Side-chain recognition in a minibinder for RecQ mediated genome instability 2

The target was RecQ mediated genome instability 2 from Anolis.

Target sequence: MAQGAPRPSPSSSTSPPPVKVLASQLRRCCRRDPVDGWLLDRAEFGRRALAVPVVWMQGKVLSVEAGPGGGAVRLRDGSGCFVAEGAGGVPKGRPCLHAGKYVMVLGLVRSCGPGEPTLRALKLTDLSGNPLNEASWEAEVEELHRRVLP

Starting minibinder sequence: NISDEELKAEIRKLAEEQIEELGIKNIRYYKYFIYSGVMTELKIAGLVKSEEDYEKAKKLFEEVIEELEKEQ

Predicted complex (target, then binder):
């Protein structure tokens, strides 16, 4: 039994949507006490800190490590590196598991720093077929935090 | 070559699919996530390949979301 079933929880329609972040932003998150969770500092955008339990990240695959529980994939965006754990176990994720692919990762934040931020992968999507995905990413993240999220 | 009307219809279809799949009840709260998913699918499908395509799709998406919000 490699993985347990997720526990029943409140409807996902009541939880916050995944937040687009760069690796450097996630690396600067802090853990909030007493409620476990990660709080993204957004002062550079003039915004209040934001809880980020689930994130939308994108990056180029640097390396893939096979292993029990789905292994891990190390990725790089324009700001830094991050790790997606369990990537081999994600449905339809295997086409993404090659160095050089440009990949979207939806993931649960596992750790933020001082090392490379780490996610538990929930979804992977291969974005390599259209170079606009990579070219527009940093602007998409900045627009989200500066103009869209309160 | 796809017309604006055809592109808008595809955007609406993708948005509706995402809303249904995820059980989204508050479209305004999830707007940025719906937008992100739709644009990603358009880029995968080759319907957004340039800055001009991007701006057109963004404008049409705003129209679609307003229509969907009014229908709730």
């Amino acid at each position: 039994m490699a993985q347990g079933a997720p526990r029943p929880s409140p409807s996902s329609s009541t939880s916050p949507p995944p937040v687009k972040v760069l690796a450097s932003q996630l690396r600067r998150c802090c853990r909030r006490d007493p409620v476990d969770g990660w709080l993204l500092d957004r002062a550079e955008f003039g915004r209040r800190a934001l809880a980020v339990p689930v994130v939308w990240m994108q990056g180029k695959v640097l390396s893939v490590e096979a292993g029990p529980g789905g292994g891990a994939v190390r990725l790089r965006d324009g700001s830094g590196c991050f790790v997606a754990e369990g990537a081999g176990g994600v449905p339809k994720g295997r086409p993404c598991l090659h160095a050089g692919k440009y990949v979207m990762v939806l993931g649960l934040v596992r750790s933020c720093g001082p090392g490379e931020p780490t996610l538990r992968a929930l979804k992977l999507t291969d974005l390599s077929g259209n170079p606009l995905n990579e070219a527009s990413w940093e602007a998409e993240v900045e627009e989200l935090h500066r103009r869209v999220l309160p | 070559n796809i017309s604006d009307e055809e592109l808008k219809a595809e955007i609406r279809k993708l948005a509706e699919e995402q809303i249904e799949e995820l059980g989204i009840k508050n479209i305004r709260y999830y707007k940025y996530f719906i937008y992100s998913g739709v644009m990603t699918e358009l880029k995968i499908a080759g319907l957004v390949k340039s800055e001009e395509d991007y701006e057109k799709a963004k404008k049409l998406f705003e129209e679609v979301i307003e229509e969907l919000e009014k229908e709730q």

All structures and binding effects described here were predicted by computation, and none was measured.

The first trial made the mutation Y32V in the binder's second helix and was predicted to weaken binding greatly. Tyr32 had hydrogen bonded to the backbone of target Pro17 and Pro18 and lain against Pro17, Leu144, Val148 and Leu149. With valine, no reliable complex could be modelled. A short, branched side chain probably could not span the gap between the target's proline-rich loop and these helical and terminal residues. The starting design remained the template, the best design so far and the basis for the next mutation.

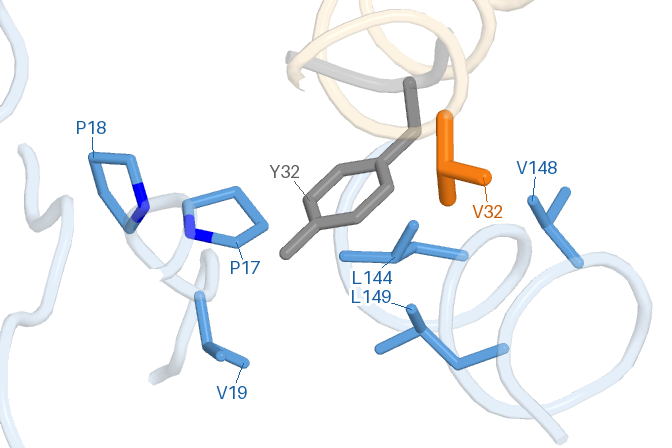
Y32V near target Pro17, Pro18, Leu144, Val148 and Leu149, with the old side chain in gray, the new one in orange and target residues in blue. These views use one predicted model apiece and draw its polar contacts as dashes; the description keeps to bonds found in a majority of the models.

Trial 2 combined Y29F and F33L in the same helix, and predicted affinity fell sharply. Binder Tyr29 had rested on target Pro16 and Pro17, and Phe33 on Pro18 and Trp56. The variant had no well-defined placement. Aromatic faces stack well on proline and tryptophan, so losing the ring at position 33 may have mattered, but its effect could not be separated from losing the hydroxyl at 29.

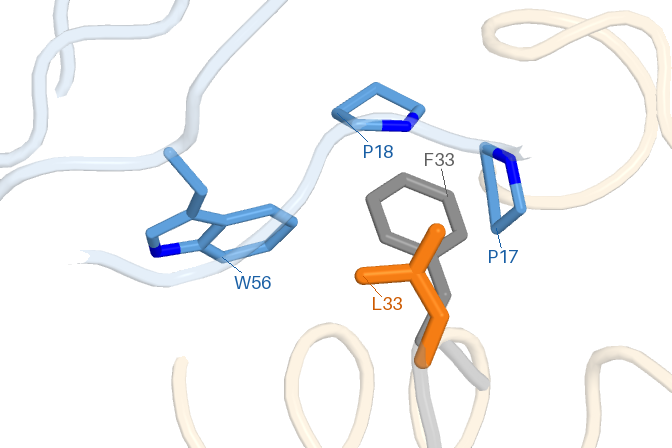
F33L beside target Pro17, Pro18 and Trp56.

In trial 3, Y54M in the binder's third helix was predicted to strengthen binding greatly. The tyrosine had only grazed target Glu143, whereas methionine settled against Leu132 on a target helix. A flexible, nonpolar chain could presumably bend toward the leucine in a way that the rigid ring could not. Met54 entered the template.

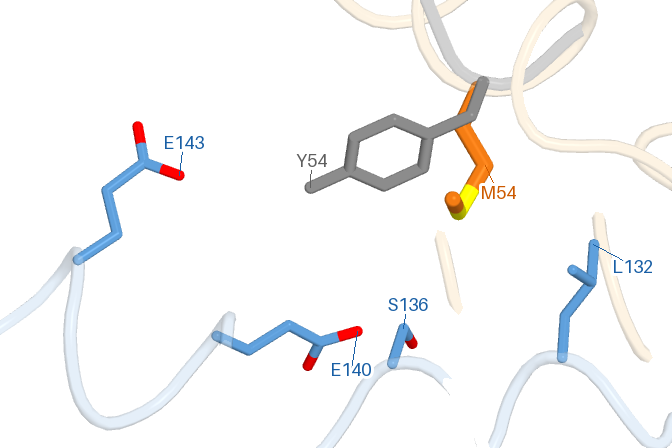
Y54M with target Leu132, Ser136, Glu140 and Glu143.

Trial 4 paired K43M, in the second helix, with K49A, in the following loop, and was predicted to be deleterious. Binder Lys43 had touched target Asn130, made a backbone hydrogen bond to it and formed a salt bridge with Glu140. Methionine kept the Asn130 contacts and added Leu132, but could not pair with the glutamate. Position 49 stayed peripheral. Elsewhere, binder Tyr32 lost target Val148, and binder Lys58 lost its salt bridge to target Glu143. These losses may together have outweighed the new packing, though neither mutation could be blamed alone.

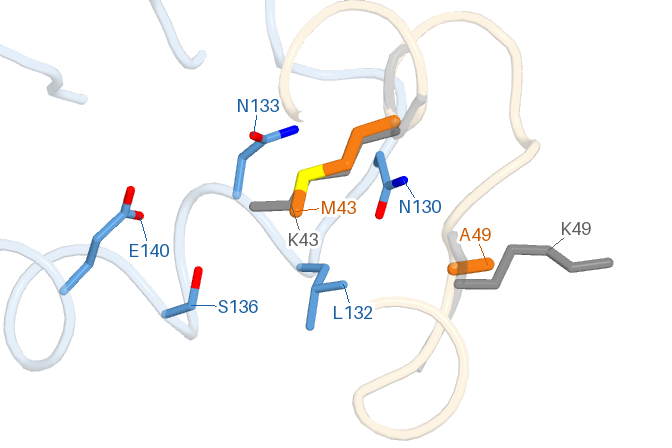
K43M and K49A near target Asn130, Leu132, Asn133 and Glu140.

M54W, in trial 5, was predicted to lower affinity drastically. Binder Met54 had nestled against target Leu132, but the tryptophan variant gave no dependable pose. Taken with the earlier tyrosine, this suggested that the site suited a slender, adaptable side chain better than a bulky ring. Methionine stayed.

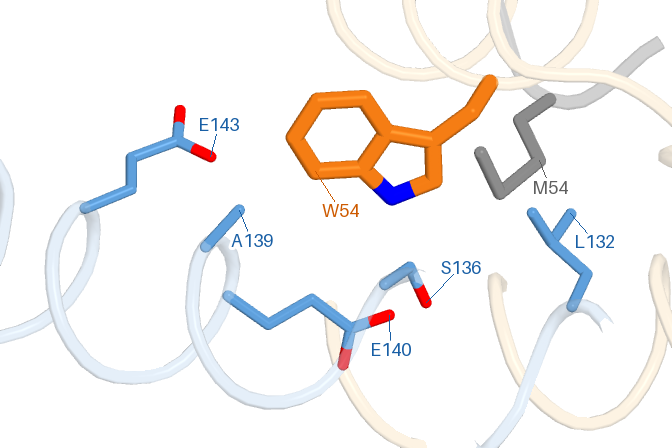
M54W with target Leu132, Ser136, Ala139, Glu140 and Glu143.

The variant of trial 6, carrying K43N and K49M, was predicted to bind much more weakly. Binder Asn43 still touched target Asn130 and hydrogen bonded to Asn133, but lacked the lysine's backbone bond to Asn130 and its salt bridge to Glu140. Binder Met49 gained packing and a backbone bond with Asn130, while its neighbor Val48 lost its own bond to that residue. The Tyr32 contact with target Val148 and the Lys58 bridge to target Glu143 disappeared again. The new contacts seemed a poor exchange for the old, and both mutations were dropped.

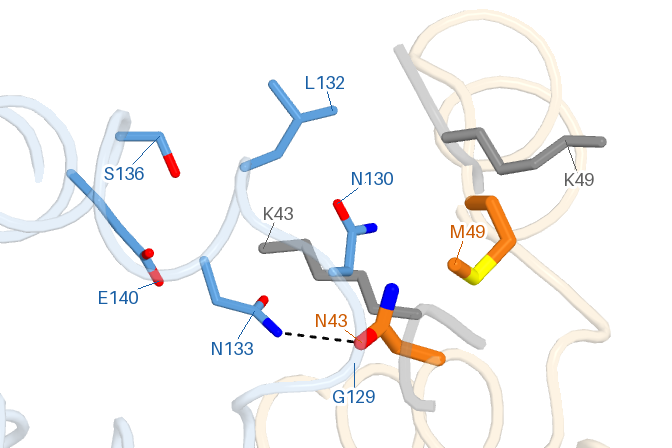
K43N and K49M around target Asn130, Leu132, Asn133 and Glu140.

Trial 7 introduced Y32H, and predicted affinity increased. Histidine kept the tyrosine's packing against target Pro17, Leu144 and Leu149, but gave up Val148 and the hydrogen bonds to the loop backbone. Those bonds were therefore dispensable in the model, and comparison with valine suggested that a flat ring was the useful feature. The contacts did not explain why the smaller ring did better. His32 joined Met54 in the template.

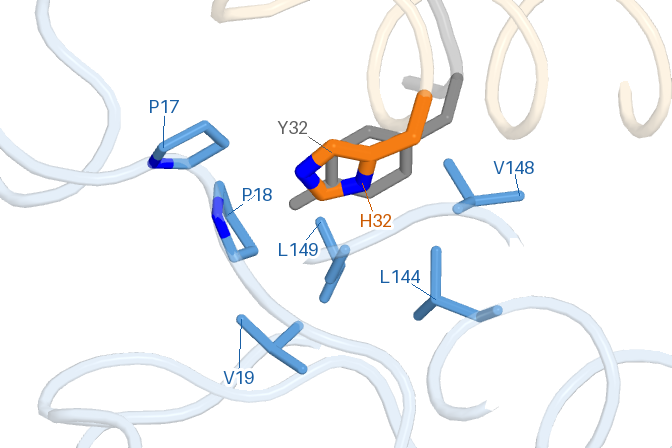
Y32H among target Pro17, Pro18, Leu144, Val148 and Leu149.

Y30I, the second-helix mutation of trial 8, was predicted to be strongly deleterious. Binder Tyr30 had lain on target Pro17 and hydrogen bonded to the backbone of Ser13 and Ser15. Isoleucine made no such bonds and scarcely reached the proline. New contacts elsewhere, from binder Lys43 to target Asn133 and Ser136 and from binder Ile44 to target Leu127, did not compensate. The loop apparently needed a broader, longer side chain to rest on.

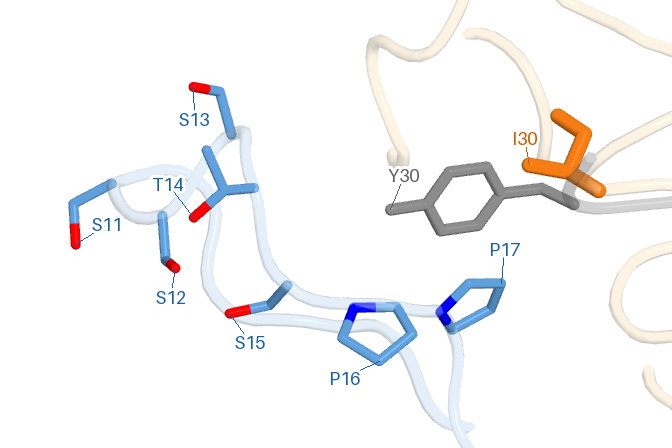
Y30I along the target loop from Ser11 to Pro17.

Trial 9 joined H32D with E41M, both in the second helix, and predicted affinity was far lower. Binder His32 had packed with target Pro17, Leu144 and Leu149, while Glu41 had touched target Ala2 and hydrogen bonded to the backbone of Gln3. No convincing complex emerged. Placing a short, charged aspartate among nonpolar residues was a plausible cause, although it was not tested alone.

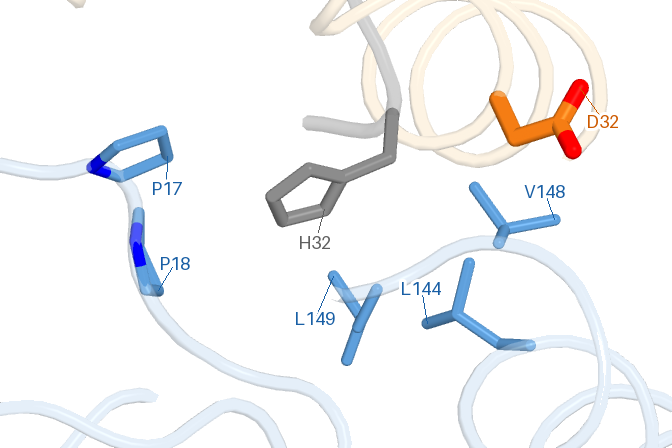
H32D facing target Pro17, Leu144 and Leu149.

In trial 10, F33Y was predicted to be neutral. Tyrosine met target Pro17, Pro18 and Trp56 just as phenylalanine did in the template. The ring appeared to do the work, with the added hydroxyl tolerated but finding no partner. Phe33 was retained.

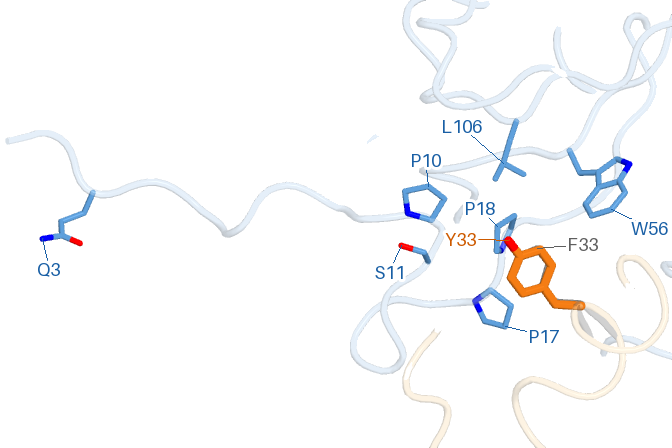
F33Y with target Pro17, Pro18, Trp56 and Leu106.

Trial 11 placed S50F in the loop between the binder's second and third helices, leaving predicted affinity essentially unchanged. Serine and phenylalanine alike only brushed target Leu132. Extra hydrophobic surface presumably offered little where it could not be buried against the target, and the mutation was not kept.

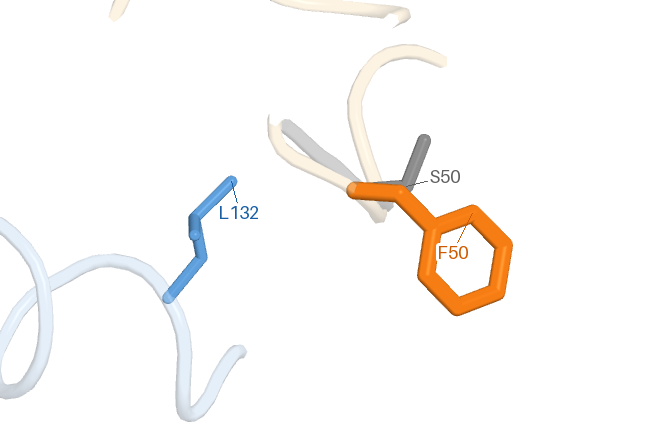
S50F near target Leu132.

E20A and Y30D together, in trial 12, were predicted to weaken binding severely. Glu20, in the binder's first helix, had no lasting contact with the target, whereas Tyr30 had engaged target Ser13, Ser15 and Pro17. The variant could not be placed with confidence. Since aspartate offers no ring to lay on a proline, position 30 was the likelier cause, but an effect of E20A on the binder itself was not excluded.

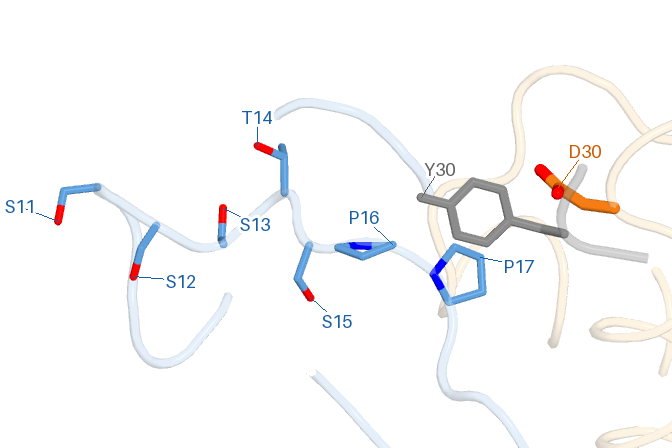
Y30D beside target Ser13, Ser15, Pro16 and Pro17.

Trial 13 combined Y30F with E41R, and predicted affinity decreased. The binder adopted a different pose. Its Phe30 lay on target Pro18 and Trp56, having left the tyrosine's partners Ser13, Ser15 and Pro17. Its Arg41, replacing a glutamate that had contacted the target's N-terminus, hydrogen bonded to target Asn133 and formed a salt bridge with Glu140. The missing hydroxyl may have loosened the hold on the loop, or the arginine may have favored the other arrangement. Neither mutation was kept.

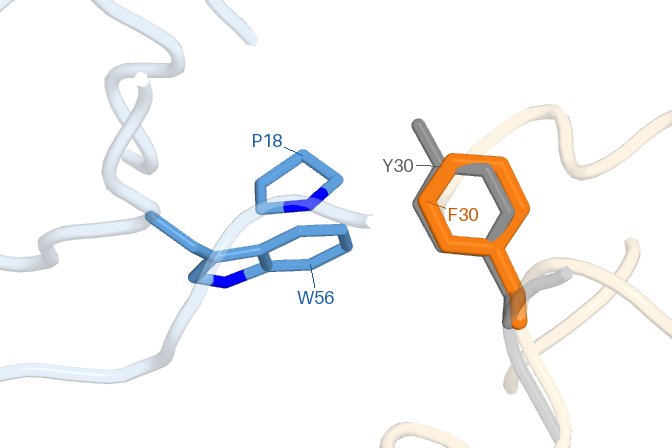
Y30F with target Pro18 and Trp56, the old binder superimposed on the new pose.

With L22F and E41R, the variant of trial 14 was predicted to bind far more weakly. Leu22, in the binder's first helix, had only skimmed target Arg7, Pro8 and Ser13. The pose changed again, and Phe22 packed against target Trp56, Met104 and Leu127, with a backbone hydrogen bond to Lys123. Binder Arg41 reached target Asn133, Ser136 and Glu140. These contacts looked attractive individually, but probably came at the expense of the template's better overall fit.

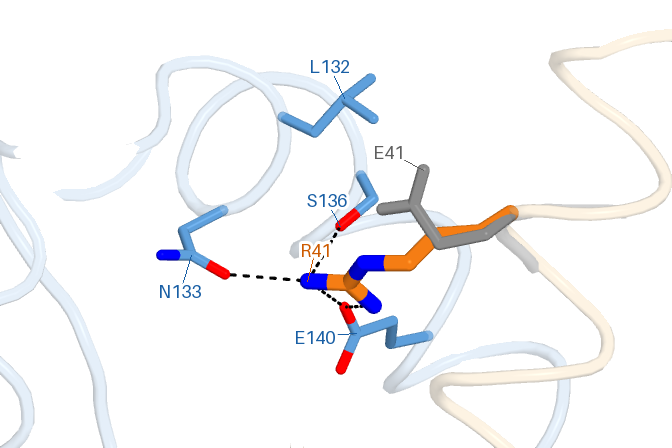
E41R with target Asn133, Ser136 and Glu140, the old binder superimposed on the new pose.

Trial 15 made E21W in the first helix and I24S in the next loop, a pair predicted to weaken binding. Binder Glu21 had made slight contact with target Arg7, whereas tryptophan leaned on Leu106, and binder Ile44 gained target Leu127. Position 24 had no persistent target contact in either form. The contacts did not account for the decline, although replacing isoleucine with serine might have disturbed the binder's own packing.

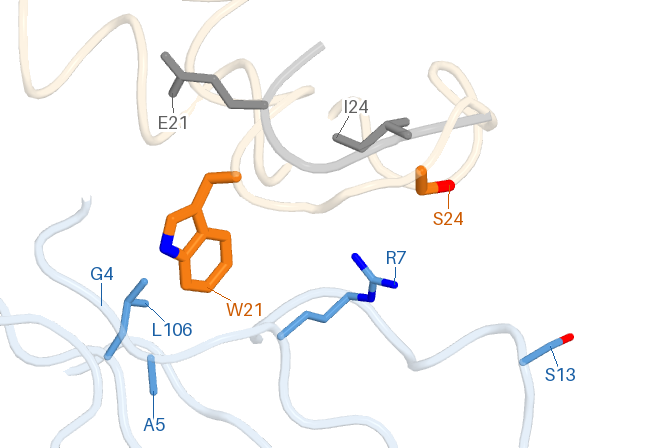
E21W and I24S with target Arg7, Ser13 and Leu106.

Predicted affinity dropped steeply with F33P in trial 16. Binder Phe33 had covered target Pro17, Pro18 and Trp56, and without it no credible pose was found. Proline removed the aromatic face and, lacking a backbone amide hydrogen, probably also distorted the helix that carried most of the interface.

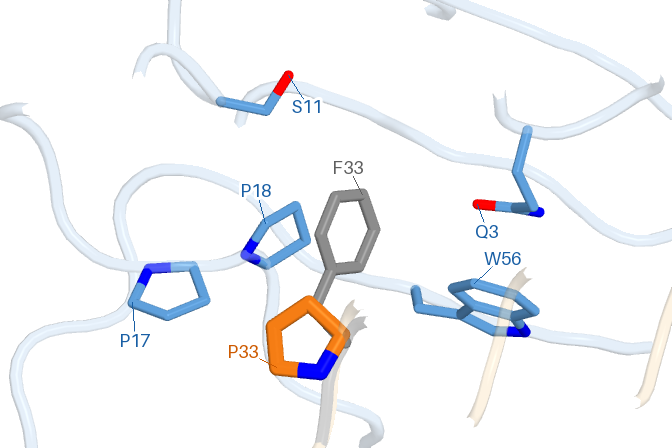
F33P with target Pro17, Pro18 and Trp56, the variant superimposed on the earlier design's pose.

Trial 17 tested E41R alone, and it was predicted to have no appreciable effect on binding. Arginine gave up the glutamate's contacts with target Ala2 and Gln3 and formed no stable replacements, so those contacts seemed to matter little. The declines in trials 13 and 14 thus pointed to Y30F and L22F, either alone or in combination with the arginine. Glu41 remained in the template.

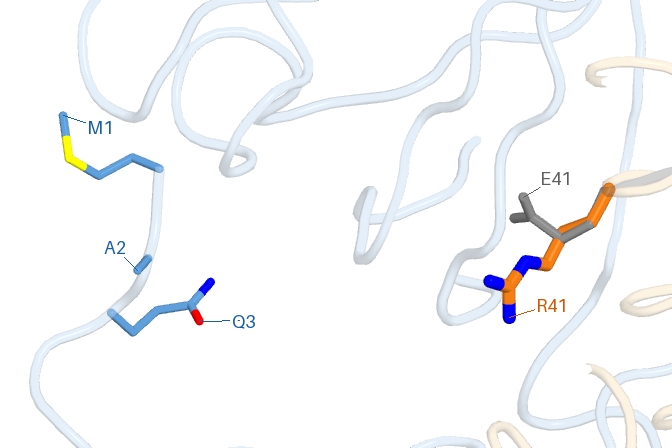
E41R near target Met1, Ala2 and Gln3.

Trial 18 paired Y30W with K43M and was predicted to be beneficial. Binder Trp30 traded the tyrosine's hydrogen bonds for packing across target Ser13, Pro16 and Pro17. Binder Met43 kept the backbone bond to target Asn130, gave up the Glu140 salt bridge and lay against Leu132 and Asn133. Binder Leu22, Ile44 and Met54 gained contacts with target Ser11, Leu127 and Glu140, respectively, while Phe33 lost Pro17. The broad indole may have covered enough of the loop to make a hydroxyl unnecessary. Neither mutation could be credited alone, particularly as K43M had been part of an unfavorable pair in trial 4. Both were carried forward.

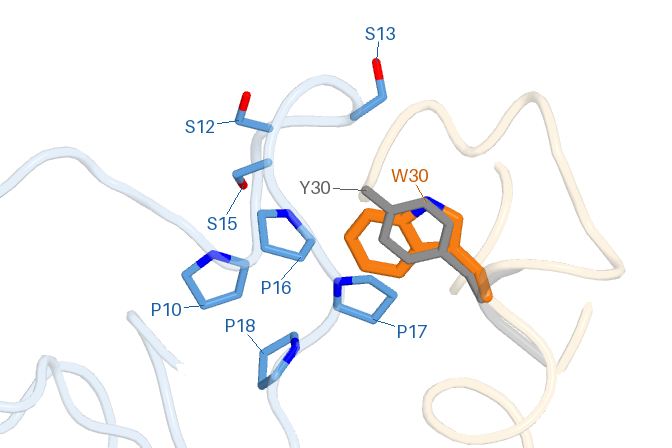
Y30W along target Ser13, Ser15, Pro16, Pro17 and Pro18.

The best design overall carried Y30W, Y32H, K43M and Y54M. It had a confidently modelled interface and was predicted to bind much more tightly than the starting design.

Final minibinder sequence: NISDEELKAEIRKLAEEQIEELGIKNIRYWKHFIYSGVMTELMIAGLVKSEEDMEKAKKLFEEVIEELEKEQ

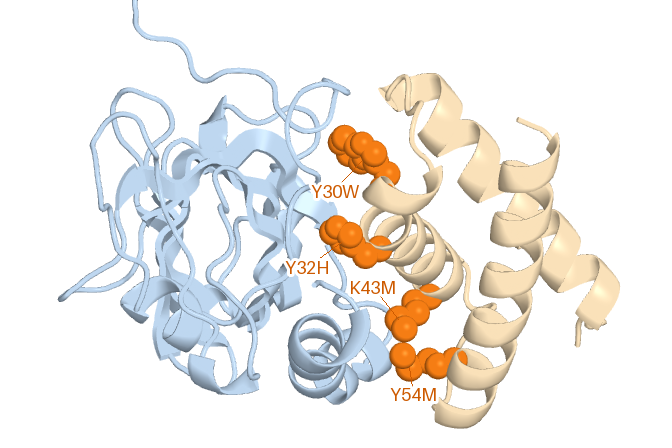
The final complex, with the target in pale blue, the binder in pale orange and side chains that differ from the start as orange spheres.

The predictions favored a cluster of rings on the binder's second helix, facing the target's proline-rich loop. Tyr29 rested on target Pro17, and position 30 did best with tryptophan or tyrosine along the loop. Position 32 favored histidine over tyrosine beside target Leu144 and Leu149, and position 33 accepted phenylalanine or tyrosine against target Pro18 and Trp56. Binder Ser36 and Thr40 also covered Trp56, with the serine hydrogen bonding to target Lys20, although neither was varied.

At a second patch, around target Leu132, the predictions favored flexible methionine at binder position 54 and accepted it at 43 alongside Trp30. Binder Ile44 lay on target Leu127, and positions 43 and 48 made backbone hydrogen bonds to target Asn130. The changes to avoid were small, branched or acidic replacements for the rings, proline at 33, bulky aromatics at 54, and combinations that shifted the pose or displaced the bonds to Asn130. Arginine at 41 and phenylalanine at 50 brought no predicted gain.